Side-chain swaps in a minibinder for an Oceanobacillus hydrolase

The starting design is a 68-residue minibinder with three helices. Its middle helix lies along a largely hydrophobic face of the target, an Oceanobacillus hydrolase, while the outer helices reach patches on either side. All structures and outcomes here are computed, and none comes from a laboratory measurement.

Target: MDTHNIYYVTIDTKEIRTFSVPDNEIEFEIKATDEQVLEIKEIFSRLDKESKNAMKYIGFKPFDEWGADDERDSYKEDINNLFSIIKKLGTKDTQRKLSEMGINNS

Starting design: SDSIYSALDAVFDLLKAKSKSPDDLKQAILTAGLGFQFYYSEKEGLSDKEKKKLLKYIFETVKDIEKQ

Folding the sequences together gives this model.
């Protein structure tokens, strides 16, 4: 049985909470199973390592090459997957927020 | 403080100068901006308020590209 609960995702801190934080304009309300929450937590865990590597790598590959290098592709793909799953699981409020920000418009 | 935003703007300017399409630029700004935010948040010990402000700036930059 898939039990869905309301969760609040904050990307800047890479956190998932069961409660809304007052005055936090950048939180994404989602309706998700515990398994789906674990999927997002796994993405956040990979992003911790991937973002450090991507930013350390700047000294060897400047930002003007950001779009061309395979070594940063896993980081970029995980960012895309994160927003894709947030949109998929997002409540109407979240989908409105993403649309207003111009993120994941297809 | 201002040096974080100046460094981020320099990154964004480089991406804008090399991008060939609005969709590619949005993706580059989002991914590079978030990586910058994650890195500097840890490196500089940013408060939650400072992290949120930086994320808002990144999202507004992406939003501005959407309008082009």
């Amino acid at each position: 049985m898939d039990t869905h609960n309301i969760y609040y995702v904050t990307i800047d801190t890479k956190e998932i909470r069961t409660f809304s934080v007052p005055d936090n304009e950048i939180e994404f309300e989602i309706k998700a199973t515990d398994e789906q929450v674990l999927e997002i937590k796994e993405i956040f865990s990979r992003l911790d390592k991937e973002s450090k590597n991507a930013m350390k790598y700047i000294g060897f590959k400047p930002f003007d090459e950001w779009g061309a290098d395979d070594e940063r592709d896993s980081y970029k793909e995980d960012i895309n997957n994160l927003f894709s799953i947030i949109k998929k699981l997002g409540t109407k409020d979240t989908q409105r927020k993403l649309s207003e920000m111009g993120i994941n418009n297809s | 403080s201002d040096s974080i935003y100046s460094a981020l703007d320099a990154v964004f300017d480089l991406l804008k100068a090399k991008s060939k399409s609005p969709d590619d630029l949005k993706q580059a700004i989002l991914t590079a901006g978030l990586g910058f935010q994650f890195y500097y948040s840890e490196k500089e010990g940013l408060s939650d308020k400072e992290k949120k402000k930086l994320l808002k700036y990144i999202f507004e930059t992406v939003k501005d590209i959407e309008k082009q």

Each candidate is compared with the baseline, the best design so far. Swapped residues always belong to the binder, and the partners they touch belong to the target.

What is the predicted effect on binding of Phe38His with Lys51Gln? Phe38, on the middle helix, rests against Ile11, Lys14 and Ser51, while Lys51, on the third, grazes Asp12 and Thr13. The effect is strongly negative. His38 hydrogen-bonds to Lys14 but leaves Ile11, and binder Thr31 loses its hydrogen bonds. A polar ring may be a poor substitute for hydrophobic contact here.

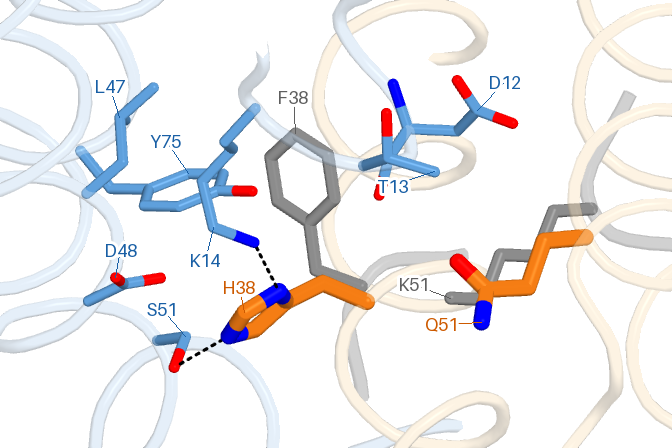
Phe38His and Lys51Gln near target Asp12, Lys14 and Ser51, with old side chains gray, new ones orange and target residues blue. Throughout, dashed lines are the polar contacts of just the one model drawn; a bond that most other predictions lack is treated as absent in the text.

Do Leu30Tyr and Gly35Arg improve predicted affinity? Both sit on the middle helix, where Leu30 touches Phe83 and the Gly35 backbone hydrogen-bonds to Tyr75. No, it drops sharply. The binder cannot be placed reliably, perhaps because a long, charged arginine is hard to bury among hydrophobic neighbors.

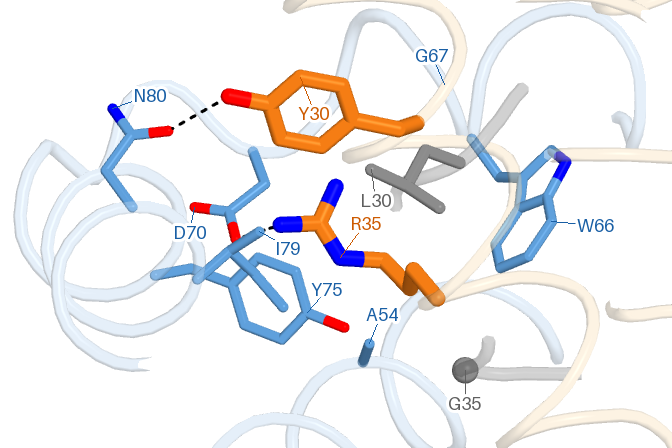
Gly35Arg and Leu30Tyr near target Trp66, Tyr75 and Ile79.

In which direction do Phe38Leu and Glu42Asp push modelled binding? Phe38 covers Ile11, Lys14 and Ser51, and nearby Glu42 forms a salt bridge with target Lys52. They push it far downward. Leu38 keeps only Lys14, and Asp42 pairs with Lys14 but approaches the like-charged Asp48. Lost packing and repulsion could both contribute.

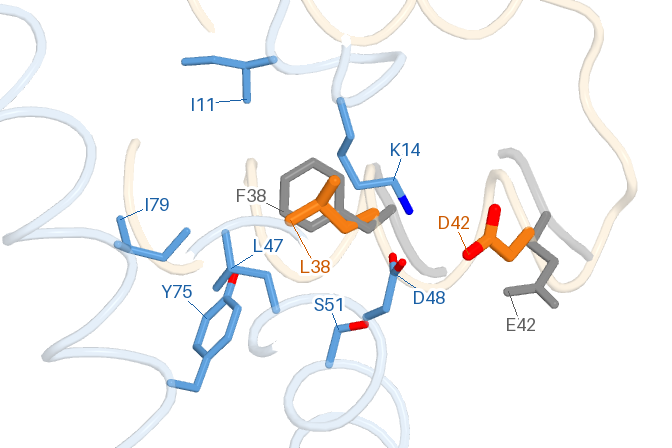
Phe38Leu and Glu42Asp near target Ile11, Lys14 and Asp48.

How do Lys56Phe and Phe59Tyr rate for predicted affinity? On the third helix, Lys56 pairs with Glu25 and touches Ile26, while Phe59 nestles among Ile26, Phe28, Phe83 and Met101. They rate as negative. The salt bridge disappears and Tyr59 loses Phe83, suggesting that this hydrophobic pocket may not welcome a hydroxyl.

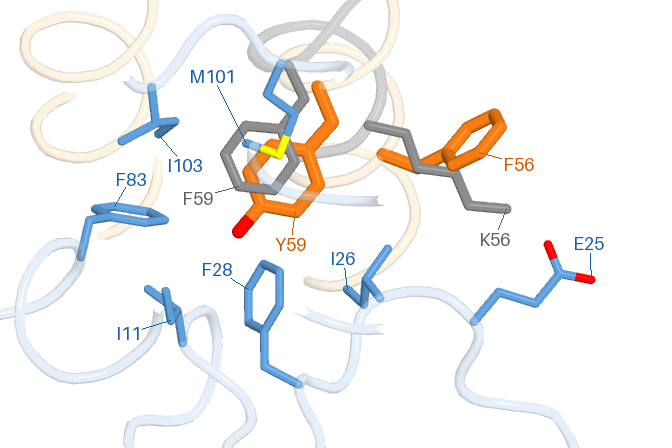
Phe59Tyr and Lys56Phe near target Glu25, Ile26, Phe28 and Phe83.

Are Phe38Ile and Leu55Trp bad news for modelled binding? Phe38 and the third helix's Leu55 meet neighboring target residues, including Ile11 and Asp12 respectively. Yes, they are very bad news. No dependable binding arrangement emerges. Isoleucine may fill the ring's space poorly, or tryptophan may be too bulky.

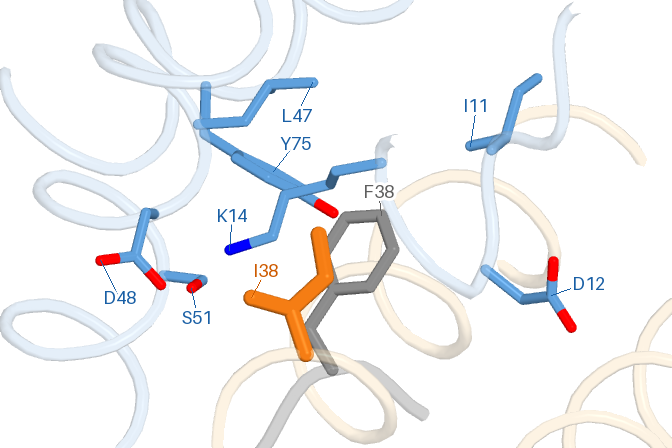
Phe38Ile near target Ile11, Lys14 and Ser51.

What effect are Lys18Ser and Ala32His predicted to have? Lys18, on the first helix, hydrogen-bonds to the Asp64 backbone, and Ala32, on the middle helix, tucks against Phe63 and Trp66. The effect is negative. Ser18 has no lasting partner. His32 keeps both aromatic neighbors, but binder Leu15 and Thr31 lose their links to Trp66, possibly through crowding.

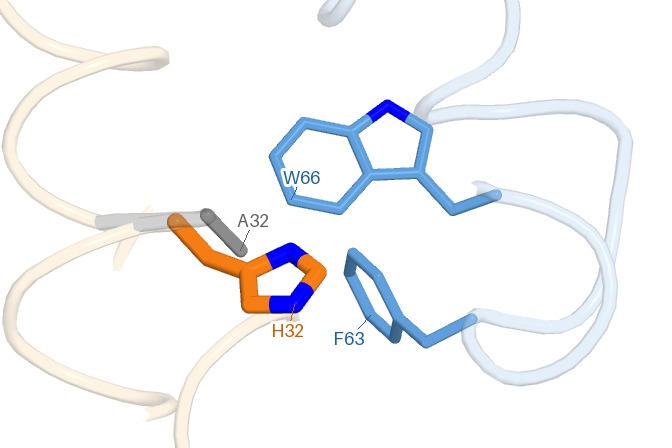
Ala32His beside target Phe63 and Trp66.

Does predicted affinity improve with Gln27Glu and Lys63Ile? Gln27, on the middle helix, brushes Asn80, while Lys63, on the third, lies against Glu100 and Met101. Yes, it improves, and both swaps enter the baseline. The partners are unchanged, so contacts do not explain the gain, though isoleucine may suit the nonpolar Met101.

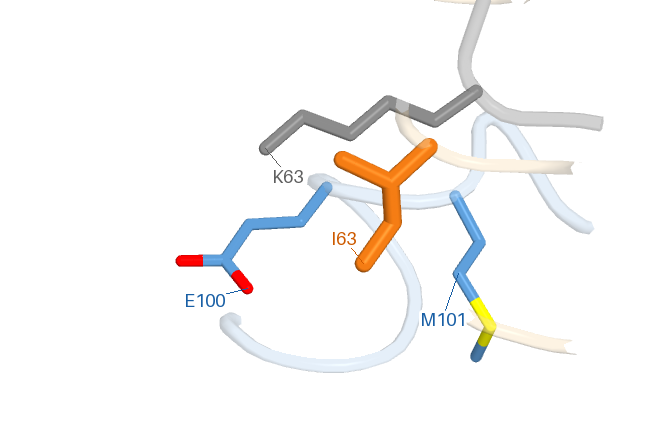
Lys63Ile beside target Glu100 and Met101.

Which way do Glu42Arg and Lys52Ser move modelled binding? Glu42 pairs with target Lys52, while the binder's own Lys52, on the third helix, now leans on Asn24 and Ile26. They move it steeply downward. The binder shifts position, and Ser52 hydrogen-bonds to Asp12. Arg42 bonds with Asp48 and Ser51 but approaches positive Lys14, so repulsion and disturbed packing may outweigh the new bonds.

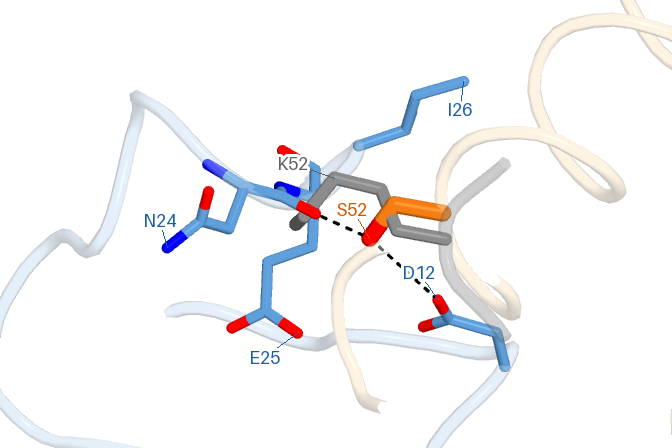
Lys52Ser near target Asp12, Asn24 and Ile26.

Are Phe38Asn and Glu42Asp positive, negative or null for predicted affinity? Phe38 now touches Tyr75 as well as Ile11, Lys14 and Ser51, and Glu42 holds its salt bridge. They are negative. Asp42 preserves the bridge, and Asn38 hydrogen-bonds to Lys14 and Ser51 but abandons Ile11 and Tyr75. Polar bonds seem not to repay the lost packing.

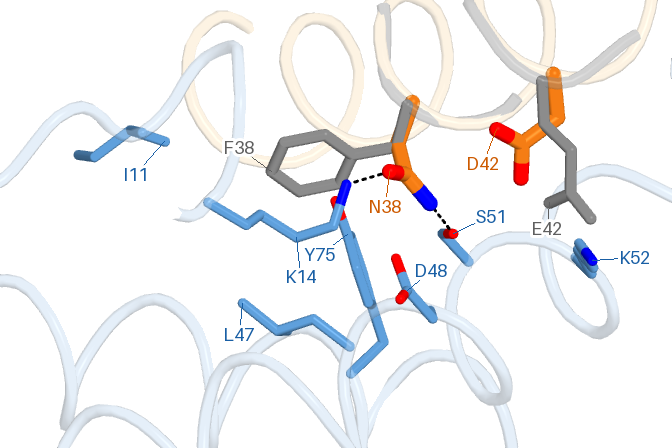
Phe38Asn and Glu42Asp near target Ile11, Lys14, Ser51 and Lys52.

Should Leu34Phe with Glu42Asp be expected to harm binding? Leu34, on the middle helix, fits against Ile79 and Phe83, and Glu42 reaches target Lys52. Yes, the expected harm is large. The binder finds no convincing position. Asp42 kept its bridge in the previous candidate, so an oversized ring at 34 is the likelier cause.

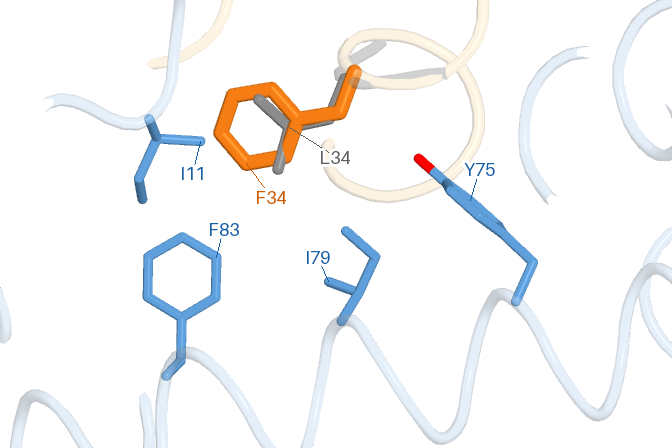
Leu34Phe laid onto the baseline's pose, near target Ile79 and Phe83.

What do Tyr39Met and Lys52Leu do to predicted binding? Tyr39, on the middle helix, touches Met55, and binder Lys52 meets Asn24 and Ile26. Their effect is strongly negative. The placement becomes too uncertain to read contacts from, though leucine may suit this acidic loop less well than lysine.

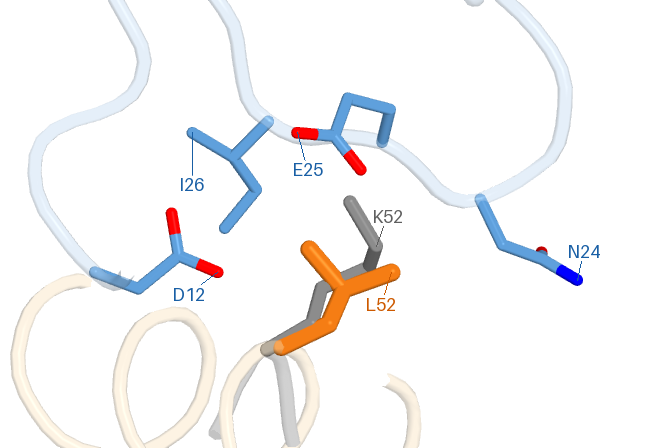
Lys52Leu laid onto the baseline's pose, near target Asp12, Asn24, Glu25 and Ile26.

Is affinity predicted to rise with Lys18Glu and Leu55Ala? Lys18 forms a salt bridge with Asp64, and Leu55 spans Asp12 and Ile26. No, it falls. Glu18 hardly reaches Asp64, and Ala55 loses Ile26. Either the reversed charge or the smaller side chain could be responsible.

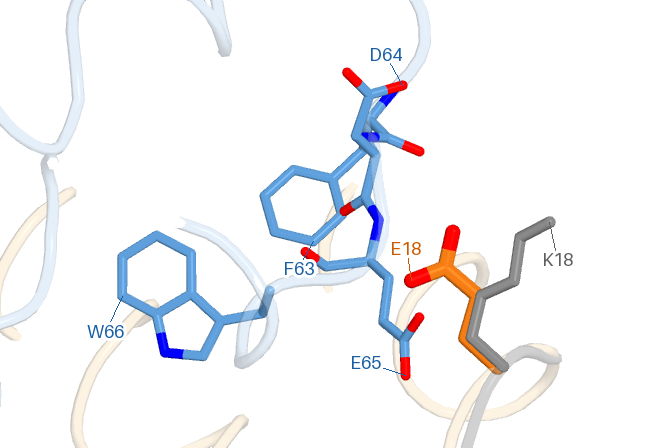
Lys18Glu near target Asp64, Glu65 and Trp66.

Where do Thr31Leu and Glu66Leu send modelled binding? Thr31, on the middle helix, hydrogen-bonds to Trp66 and, through its backbone, to Tyr75, and it touches Lys76 and Ile79. Glu66, ending the third helix, meets Met101 and Gly102. They send it far downward, with no trustworthy placement. Leucine lacks threonine's hydroxyl, which may matter beside Trp66.

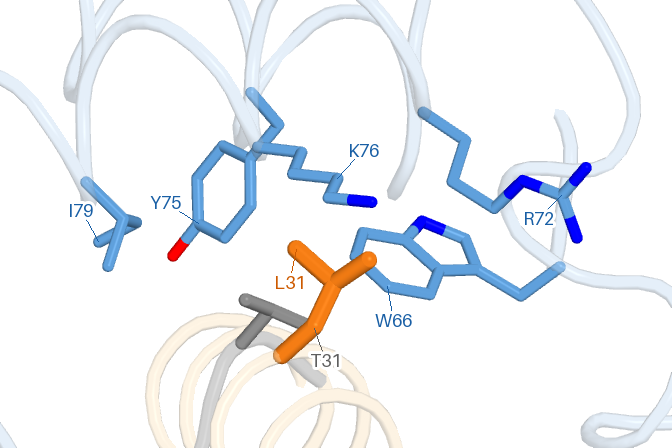
Thr31Leu near target Trp66, Tyr75, Lys76 and Ile79.

What rating do Gly35Leu and Glu66Asn earn for predicted affinity? Gly35 offers only its backbone bond to Tyr75, and Glu66 rests on Met101 and Gly102. The rating is positive, and both swaps join the baseline. Leu35 keeps that bond and nestles among Ser51, Ala54, Met55, Phe63, Trp66 and Tyr75, apparently filling a hollow that suits leucine better than the arginine tried earlier. Asn66 hydrogen-bonds to the backbone of Ser99 and Glu100, so either swap could help.

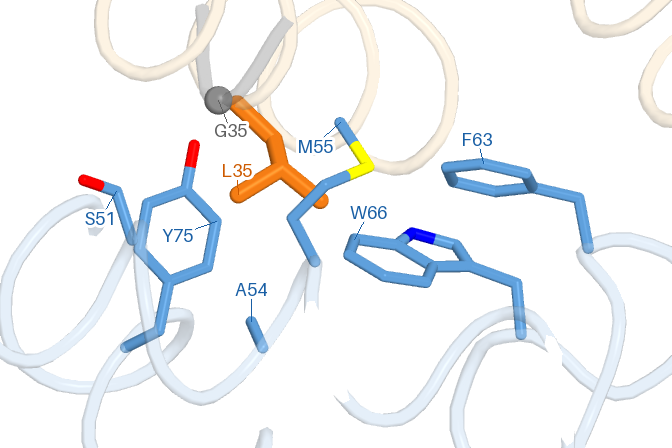
Gly35Leu among target Ser51, Ala54, Met55, Phe63, Trp66 and Tyr75.

Are Phe38His and Tyr39Met bad news for predicted binding? Phe38 now contacts Ile11, Lys14 and Leu47, and Tyr39 touches Met55. Yes, they are. His38 hydrogen-bonds to Tyr75 and the Ile11 backbone but leaves Leu47. Met39 spreads over Ser51, Ala54, Met55 and Pro62, while binder Leu35 and Phe36 lose Met55, so the new contacts may displace better ones.

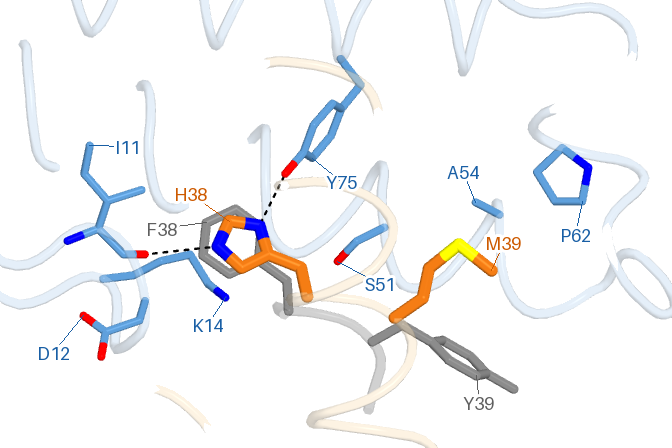
Phe38His and Tyr39Met near target Ile11, Lys14, Ala54, Pro62 and Tyr75.

What is the computed effect of Leu15Trp with Lys51Gln? Leu15, on the first helix, touches Trp66, and Lys51 rests against Asp12. The effect is strongly negative. Trp15 adds Phe63, but Gln51 only skims Asp12 and Thr13, and binder Lys52 loses Ile26. Both candidates carrying Gln51 fare far worse, hinting that positive charge near Asp12 matters.

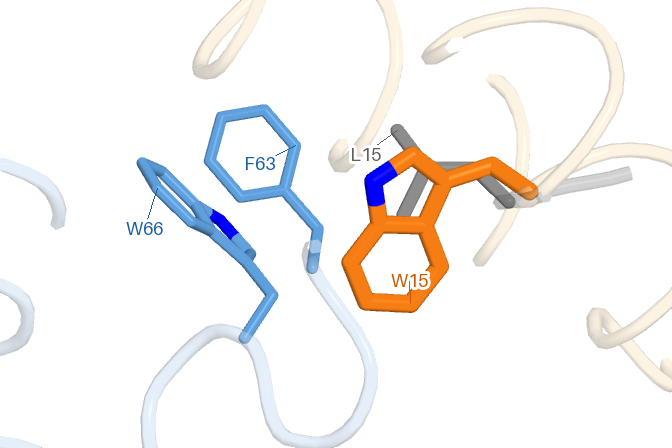
Leu15Trp beside target Phe63 and Trp66.

Do Ala28Asp and Tyr39Met raise predicted affinity? Ala28, on the middle helix, lightly touches Trp66, and Tyr39 lies on Met55. No, it drops, even though Asp28 gains a salt bridge with Lys76. Met39 again spreads out as binder Leu35 and Phe36 lose Met55 and Thr31 loses its Tyr75 bond, suggesting that methionine unsettles the central fit.

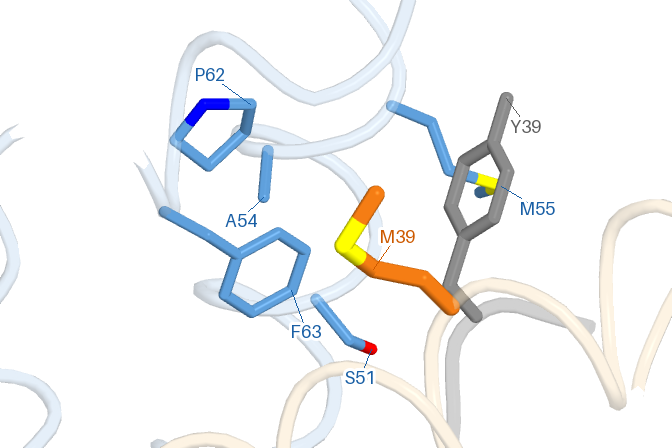
Tyr39Met near target Ser51, Ala54, Met55 and Phe63.

The best design overall carries Gln27Glu, Gly35Leu, Lys63Ile and Glu66Asn. It is predicted to bind far better than the start, with a confidently modelled interface in which Glu27 now hydrogen-bonds to Asn80.

Final design: SDSIYSALDAVFDLLKAKSKSPDDLKEAILTAGLLFQFYYSEKEGLSDKEKKKLLKYIFETVIDINKQ

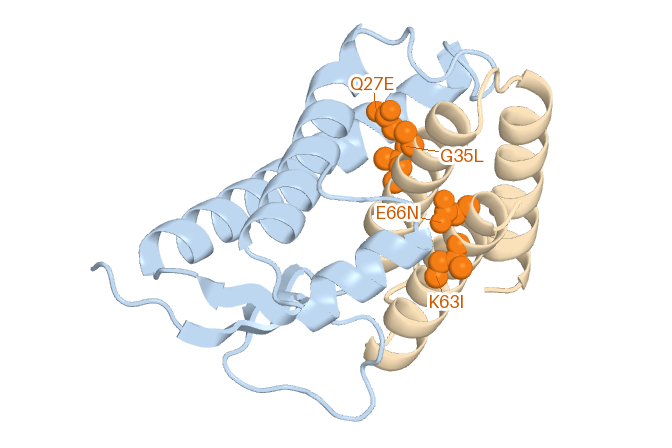
The final complex, with the target pale blue, the binder pale orange and side chains that differ from the start as orange spheres.

Because the swaps come in pairs, single-position preferences remain inferences. The predictions favor a hydrophobic middle helix, with Leu30 and Leu34 against target Phe83, small Ala32 and hydrogen-bonding Thr31 beside target Trp66, Leu35 filling the neighboring hollow, and the rings of Phe38 and Tyr39 retained. On the third helix they favor nonpolar Leu55, Phe59 and Ile63 along target Ile26 and Met101, with polar Asn66 reaching the target's backbone. Around the rim they favor binder lysines at 18, 51, 52 and 56 near acidic loops, and Glu42 opposite target Lys52. They disfavor extra bulk at binder positions 15, 32, 34 and 55, buried charge at 35, and trading established hydrophobic packing for new polar bonds.